# Reading the interface of a RuvC minibinder

The surface this binder covers is a patch of helices and an adjoining loop, where aliphatic and aromatic side chains mix with polar groups. It belongs to the crossover junction endodeoxyribonuclease RuvC from Chloroflexota, and the sequence shown may be a single domain of that protein. All structures and binding outcomes here are computed, and none is measured.

Target sequence: MIGLGNKMRILGVDPGTKILGYCVIDQNNEALQCLTWGVVKGGPSKEVANRLGILYSGLHDIIEEWKPDVLAIEEPFVAPTRGAKSAVTVSQAQSIALLLAVQNEMSIYRYAPTNVKSTVANYGAGSKLQVQHSVRVLLGLGEEEMSEDASDAIAIALCHIYQTRYRQLVERN

Starting binder: MSEEGRMKFWNALFNQGLAAKLPDPEEARRYYERAIELVEELVAEDPGENRKMLEDLLKEMRAALEKVERAAQ

Co-folded model of the target and the binder:
């Protein structure tokens, strides 16, 4: 569709059962506008299933409000310092987002954590404060308090945006 | 372009985007210089397939850097 060539609405998700980070970014060619960002909290229940239900409802409401075209989500990563239980619960939260994306006919893109980090690396890389500063500058965001989960979701969405731009530039040649 | 080359390209675009939005010319200069460095590496590694695209991008980045450098004076 000619009208949708470089025009997309991206839902970025940083999955977690206790806290799920999200953002919705409009991309119109090179112009980026962050429409909303925040977290969905899974609540106090020790039962993961109850937290997943809350995450589903919260993310469902965001998708209904903003009608994104794309889900950009980070693949689960099993770090040496994280237990297997933590990796499982992150994967369960990811599944909620994937299900909702399929139910809403969204395109799904998964990104390795190393690709996300490499895309948003800058001078002083490796600091989460530096990533948050960079996304605020890039998207023209104010000094409102932003959780690490939300800034990570924005970084994931940006990874999708810049990888999409790369494909477009290569295809023109 | 290799996977490593693609990641350099994505990161170069990110640094360019940041530089364009930064109000402080000295800070913007550093990010443009990083973006240019990455694209120069990509040009050096390119067998010719992406040469025009990479050189056009480099020209754009250098023009932006020059503008920022004048503003910093």
């Amino acid at each position: 569709m000619i009208g949708l060539g470089n025009k997309m609405r991206i839902l970025g998700v940083d999955p977690g059962t206790k806290i799920l980070g999200y953002c919705v970014i409009d991309q119109n060619n090179e112009a980026l506008q962050c429409l909303t960002w925040g977290v969905v909290k899974g609540g106090p229940s020790k039962e993961v299933a109850n937290r997943l239900g809350i995450l589903y409802s919260g993310l469902h409401d965001i998708i209904e409000e903003w009608k994104p075209d794309v889900l950009a989500i980070e693949e689960p990563f099993v770090a040496p310092t994280r237990g297997a239980k933590s990796a499982v619960t992150v994967s369960q939260a990811q599944s909620i987002a994937l299900l909702l994306a399929v139910q809403n006919e969204m395109s799904i893109y998964r990104y390795a954590p190393t690709n996300v980090k490499s895309t948003v690396a800058n001078y002083g890389a490796g600091s989460k404060l530096q990533v948050q500063h960079s996304v605020r500058v890039l998207l023209g965001l104010g000094e409102e308090e932003m959780s690490e989960d939300a800034s990570d979701a924005i970084a994931i969405a940006l990874c999708h945006i810049y990888q999409t731009r790369y494909r477009q530039l290569v295809e023109r040649n | 372009m290799s996977e490593e080359g693609r990641m350099k390209f994505w990161n170069a675009l990110f640094n360019q985007g940041l530089a364009a939005k930064l109000p402080d010319p000295e800070e913007a200069r550093r990010y443009y210089e990083r973006a240019i460095e990455l694209v120069e590496e990509l040009v050096a590694e390119d067998p010719g397939e992406n040469r025009k695209m990479l050189e056009d991008l480099l020209k754009e980045m250098r023009a932006a850097l020059e503008k920022v450098e004048r503003a910093a004076q």

The binder is a 73-residue miniprotein with three helices. Each mutant makes one swap in the best design so far and is compared with that design.

## Mutant 1: L22R

Is L22R tolerated without loss of affinity?

Prediction: No, much affinity is lost. Binder L22 lies in the loop after helix 1 and rests against target V137. With arginine there, the model finds no convincing bound arrangement, so the new contacts are unknown. A charged side chain is probably a poor partner for the nonpolar valine. The starting design stays.

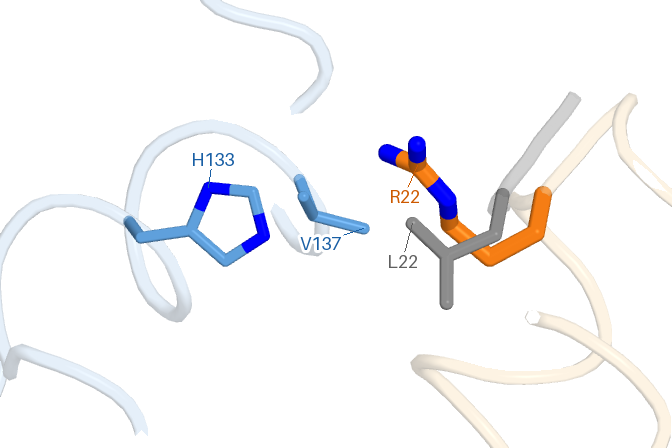
L22R near target H133 and V137, with the old side chain gray, the new one orange and target residues blue. Here and below, any dashes link polar atoms that lie close in one sampled model; the discussion ignores those that don't recur across predictions.

## Mutant 2: L18R

If L18R were the only difference from the best design so far, would binding remain the same?

Prediction: No, it would fall sharply. L18, on binder helix 1, sits against target S134 and V137, and the arginine mutant cannot be placed reliably on the target. Burying a charge without a partner is costly, which may explain why this spot prefers leucine. The swap is dropped.

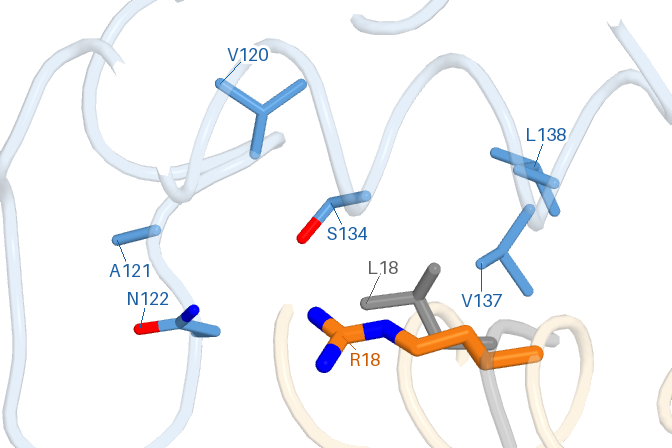
L18R with target V120, S134, V137 and L138.

## Mutant 3: R34W

Would R34W be a step backward for this binder?

Prediction: No, it is more like standing still. R34, on binder helix 2, leans on the target's loop residue Y123, and tryptophan does the same. Both offer a flat surface to the tyrosine ring, but trading the charged group for an aromatic one brings no evident gain. R34 is kept.

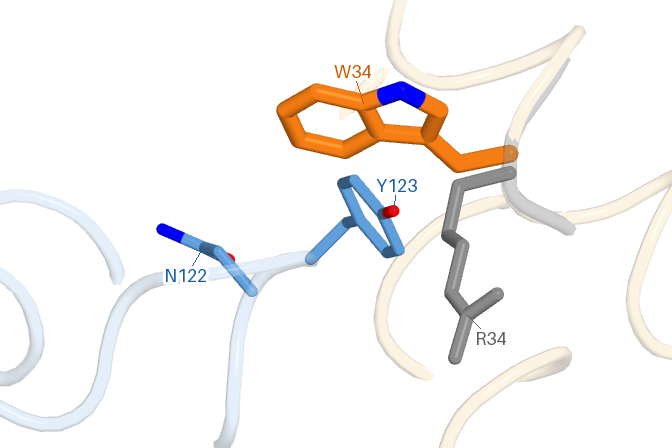
R34W beside target N122 and Y123.

## Mutant 4: R34N

How does the R34N mutant bind compared with the best design so far?

Prediction: It binds about as well. The shorter asparagine gives up the contact with target Y123, while binder M53 picks up one with target N173. Losing the Y123 contact at no apparent cost suggests that position 34 contributes little. The starting design remains the best so far.

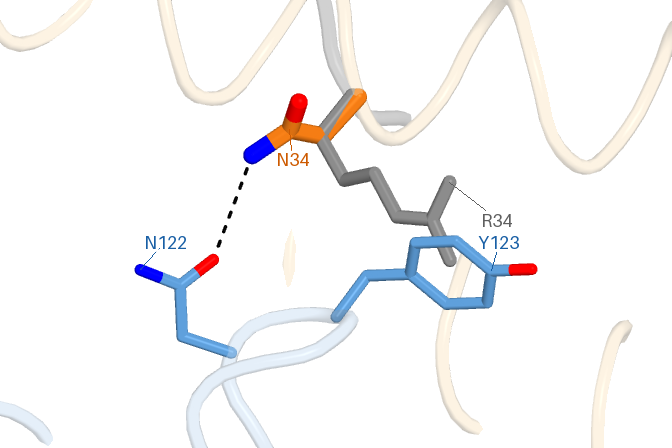
R34N beside target N122 and Y123.

## Mutant 5: A35L

How does A35L fare against the target?

Prediction: It fares far better. In this comparison, neither alanine nor leucine at this helix 2 position touches the target consistently. The changes appear on binder helix 1, where L13 gains target Y166 and L169, N15 gains target Y123, and M7 loses target S118.

One plausible reading is that leucine fills space that alanine leaves empty and helps seat helix 1, though the contacts do not establish this. A35L is carried forward.

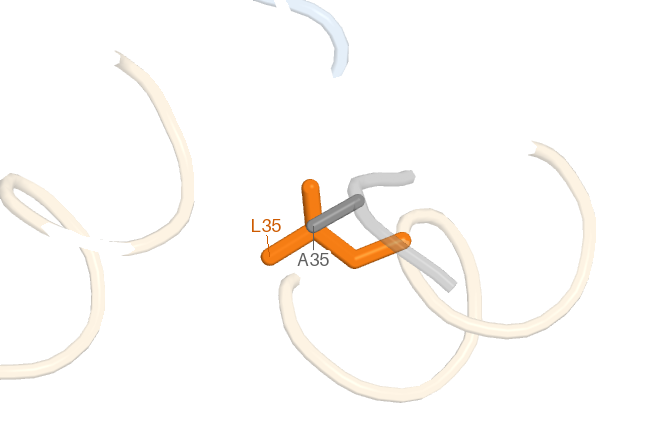
A35L, with no target residue close enough to be drawn.

## Mutant 6: R34L

What does R34L do to binding?

Prediction: Nothing notable; binding holds steady. In the A35L design, binder R34 only grazes target Y123, whereas leucine settles against it. Binder M7 also gains target N115, and binder F14 gains target A121, yet these additions bring no clear benefit. Position 34 again seems indifferent to side-chain chemistry, and arginine stays.

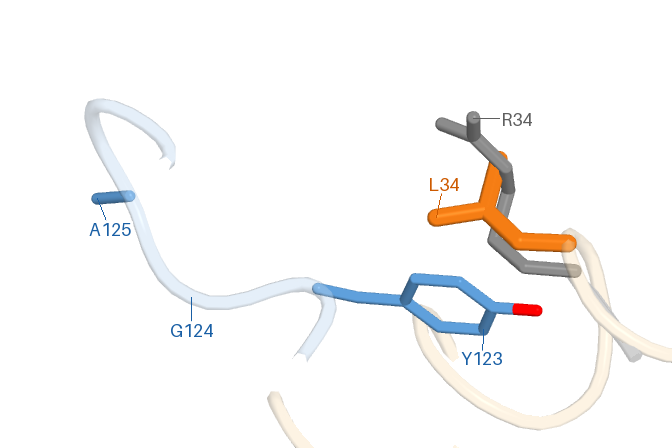
R34L with target Y123, G124 and A125.

## Mutant 7: N15S

Can the binder take N15S without losing affinity?

Prediction: No, affinity drops. N15, on binder helix 1, hydrogen-bonds to the backbone of target A121 and Y123 and also lies against Y123. Serine keeps no lasting target contact. Elsewhere, binder M1 loses target Y166 and binder K21 loses target L138, although M7 regains S118.

Serine is polar too, but it is probably too short to reach the loop backbone as the asparagine amide does. N15 is retained.

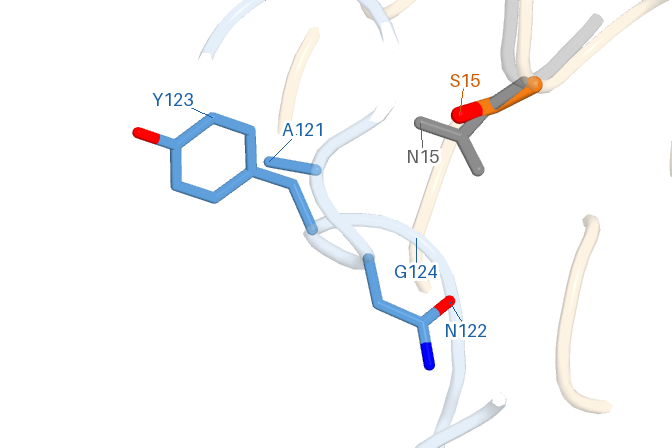
N15S facing the target loop of A121, N122, Y123 and G124.

## Mutant 8: G17D

With G17D as the only change, would binding stay the same?

Prediction: No, it would increase. G17, on binder helix 1, has no side chain and merely brushes target L138 and Y162. Aspartate nestles against Y162, hydrogen-bonds to it and forms a salt bridge with target R165. Binder K21 loses its contact with target V137.

A tyrosine hydroxyl and a positive arginine are natural partners for a carboxylate, and that match likely accounts for the gain. G17D joins A35L in the best design so far.

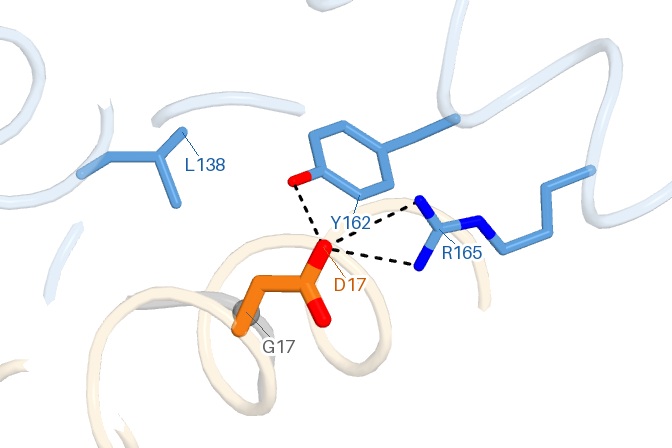
G17D with target L138, Y162 and R165.

## Mutant 9: L13Q

Would L13Q set this binder back?

Prediction: No, it leaves binding roughly where it is. L13, on binder helix 1, spans target Y162, R165, Y166 and L169, while glutamine keeps only Y162. Meanwhile, binder W10 gains target Y162, binder F14 gains target S134, and binder N11 forms a hydrogen bond to target Y123.

These adjustments may offset the lost hydrophobic contact, so a broadly connected residue need not be indispensable. With no improvement, L13 stays.

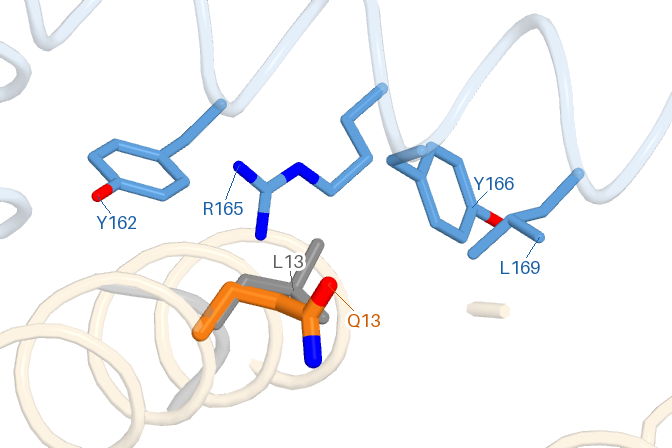
L13Q with target Y162, R165, Y166 and L169.

## Mutant 10: R6K

How does R6K binding compare with that of the best design so far?

Prediction: It is much the same. R6, early in binder helix 1, lies along target Y166, and lysine preserves that contact. Both side chains are long and positively charged, so arginine's guanidinium group appears to offer nothing special here. The swap is not adopted.

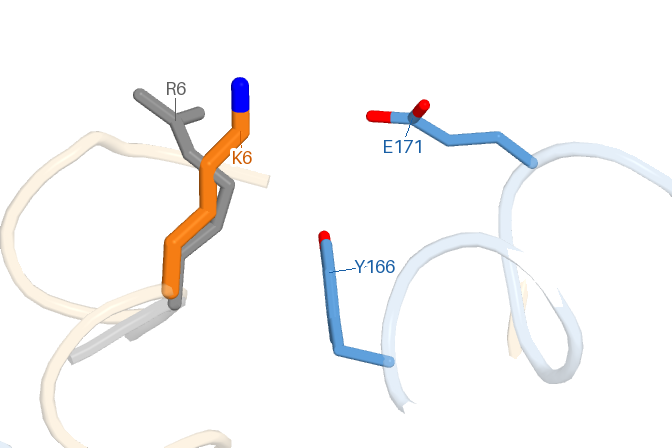
R6K near target Y166 and E171.

## Mutant 11: Y32R

Briefly, how does Y32R fare against the target?

Prediction: It fares worse. Neither tyrosine nor arginine at this position on binder helix 2 makes a stable target contact. Binder M7, N11 and K21 even gain contacts, with target N115, T119 and V137 respectively, so the interface does not explain the decline. The tyrosine may support the binder's own fold, and it is kept.

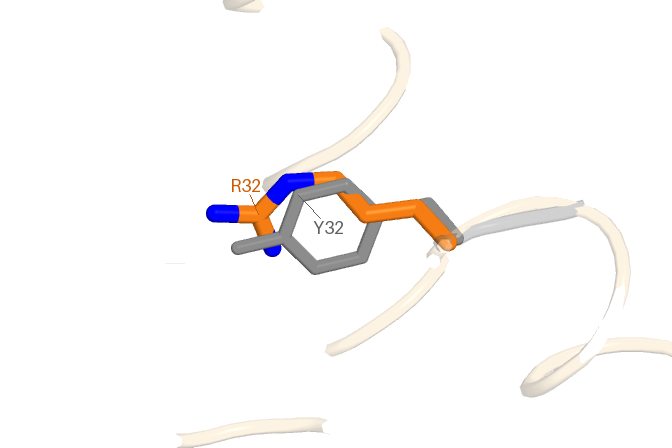
Y32R, with no target residue near enough to appear.

## Mutant 12: F14L

What effect does F14L have on binding?

Prediction: Little or none. F14, on binder helix 1, fits among target T119, V120, L138 and Y162, and leucine reaches the same residues. Binder N11 adds a hydrogen bond to target Y123, and binder E27 adds a salt bridge with target K128, without a net gain.

This largely nonpolar site seems to accept a bulky hydrophobic side chain with or without a ring. F14 remains.

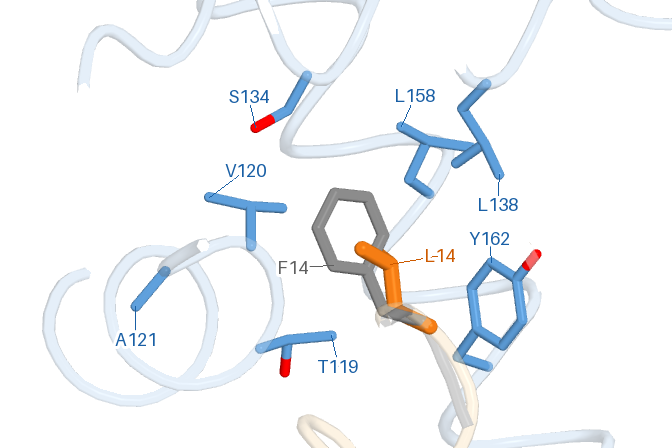
F14L among target T119, V120, L138, L158 and Y162.

## Mutant 13: D17V

Is affinity preserved with D17V?

Prediction: No, it falls steeply. Valine on binder helix 1 touches target L138 and Y162, but it cannot make aspartate's hydrogen bond to Y162 or its salt bridge with R165. Binder W10 trades target N115 for Y162, M7 gains N115, and K21 regains V137.

Together with the glycine comparison, this suggests that position 17 rewards polar pairing more than simple filling of space. Valine's branching close to the backbone may also suit the helix poorly. D17 is retained.

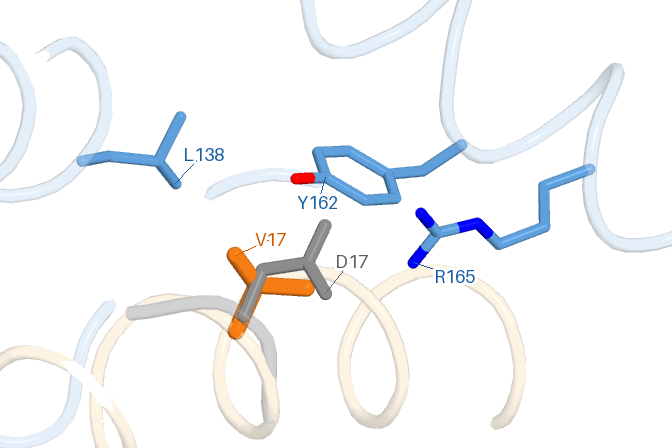
D17V with target L138, Y162 and R165.

## Mutant 14: L35F

If L35F were the sole difference, would binding be unchanged?

Prediction: No, it would decrease. In the best design so far, which now includes D17, L35 on binder helix 2 does touch target Y123. Phenylalanine loses that contact, and binder N15 no longer rests against Y123 either. The rigid ring may fit poorly in a space that suits leucine. L35 stays.

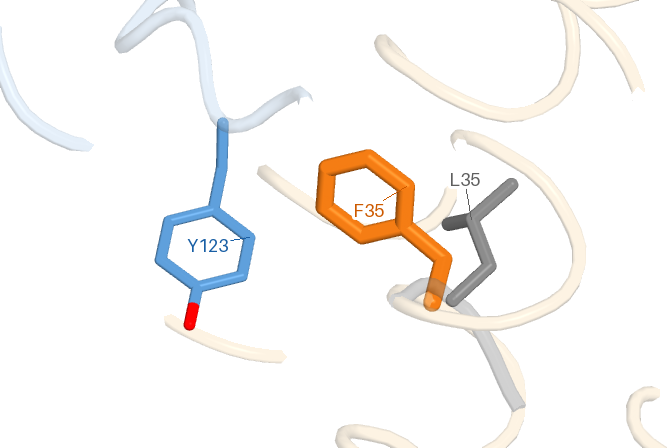
L35F near target Y123.

## Mutant 15: L35W

Would L35W be a step backward?

Prediction: Yes, binding worsens greatly. Tryptophan also loses the contact that L35 makes with target Y123. Binder N15 loses both its own Y123 contact and its hydrogen bond to the target A121 backbone. New contacts from binder M7, W10 and N11, to target N115, Y162 and T119 respectively, do not compensate.

The series suggests a preferred size at position 35: alanine is too small, leucine fits, and the aromatics increasingly disturb N15's hold on the loop. The swap is dropped.

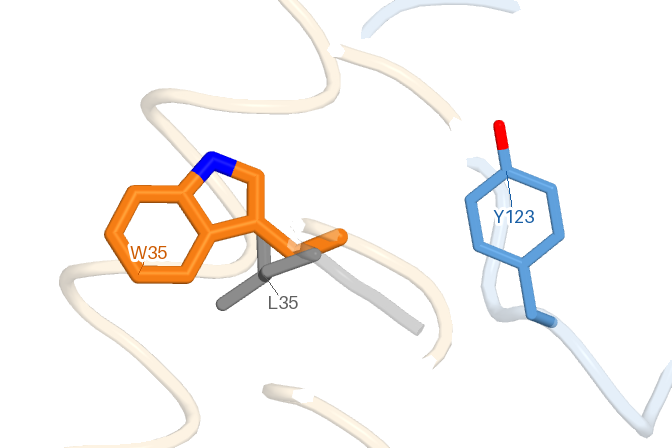
L35W near target Y123.

## The final design

The best design overall is G17D+A35L. It is predicted to bind far better than the starting design, and its interface is modelled with confidence.

Final binder: MSEEGRMKFWNALFNQDLAAKLPDPEEARRYYERLIELVEELVAEDPGENRKMLEDLLKEMRAALEKVERAAQ

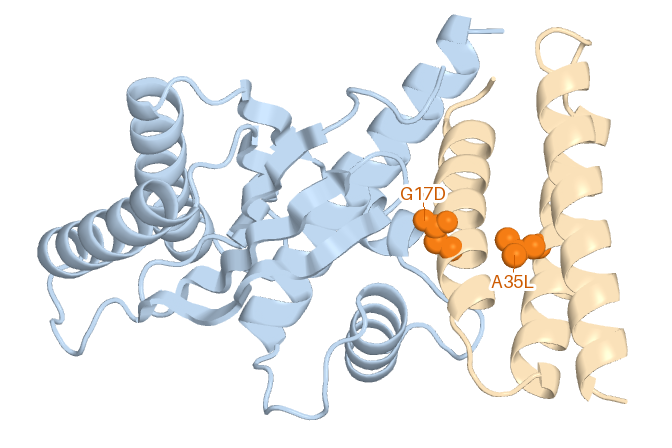
The whole final complex, with the target pale blue, the binder pale orange and the side chains changed by G17D+A35L as orange spheres.

## What this target wants from a binder

The predictions favor a helix 1 that combines hydrophobic contact with well-placed polar groups. Binder position 14 takes phenylalanine or leucine against target T119, V120, L138 and Y162. Leucine is favored over arginine at binder positions 18 and 22, near target V137. Binder position 17 does best with aspartate, paired with target Y162 and R165, and position 15 prefers asparagine, which reaches the target's loop backbone.

On helix 2, the predictions favor leucine at position 35, beside target Y123, and tyrosine over arginine at position 32. Binder W10, N11 and Y31 also make substantial contacts, but they are never swapped, so their requirements remain untested. Positions 6, 13 and 34 accept the replacements tried with little predicted change.

The swaps to avoid, by these predictions, are arginine at binder position 18, 22 or 32, serine at 15, valine at 17 and large aromatics at 35.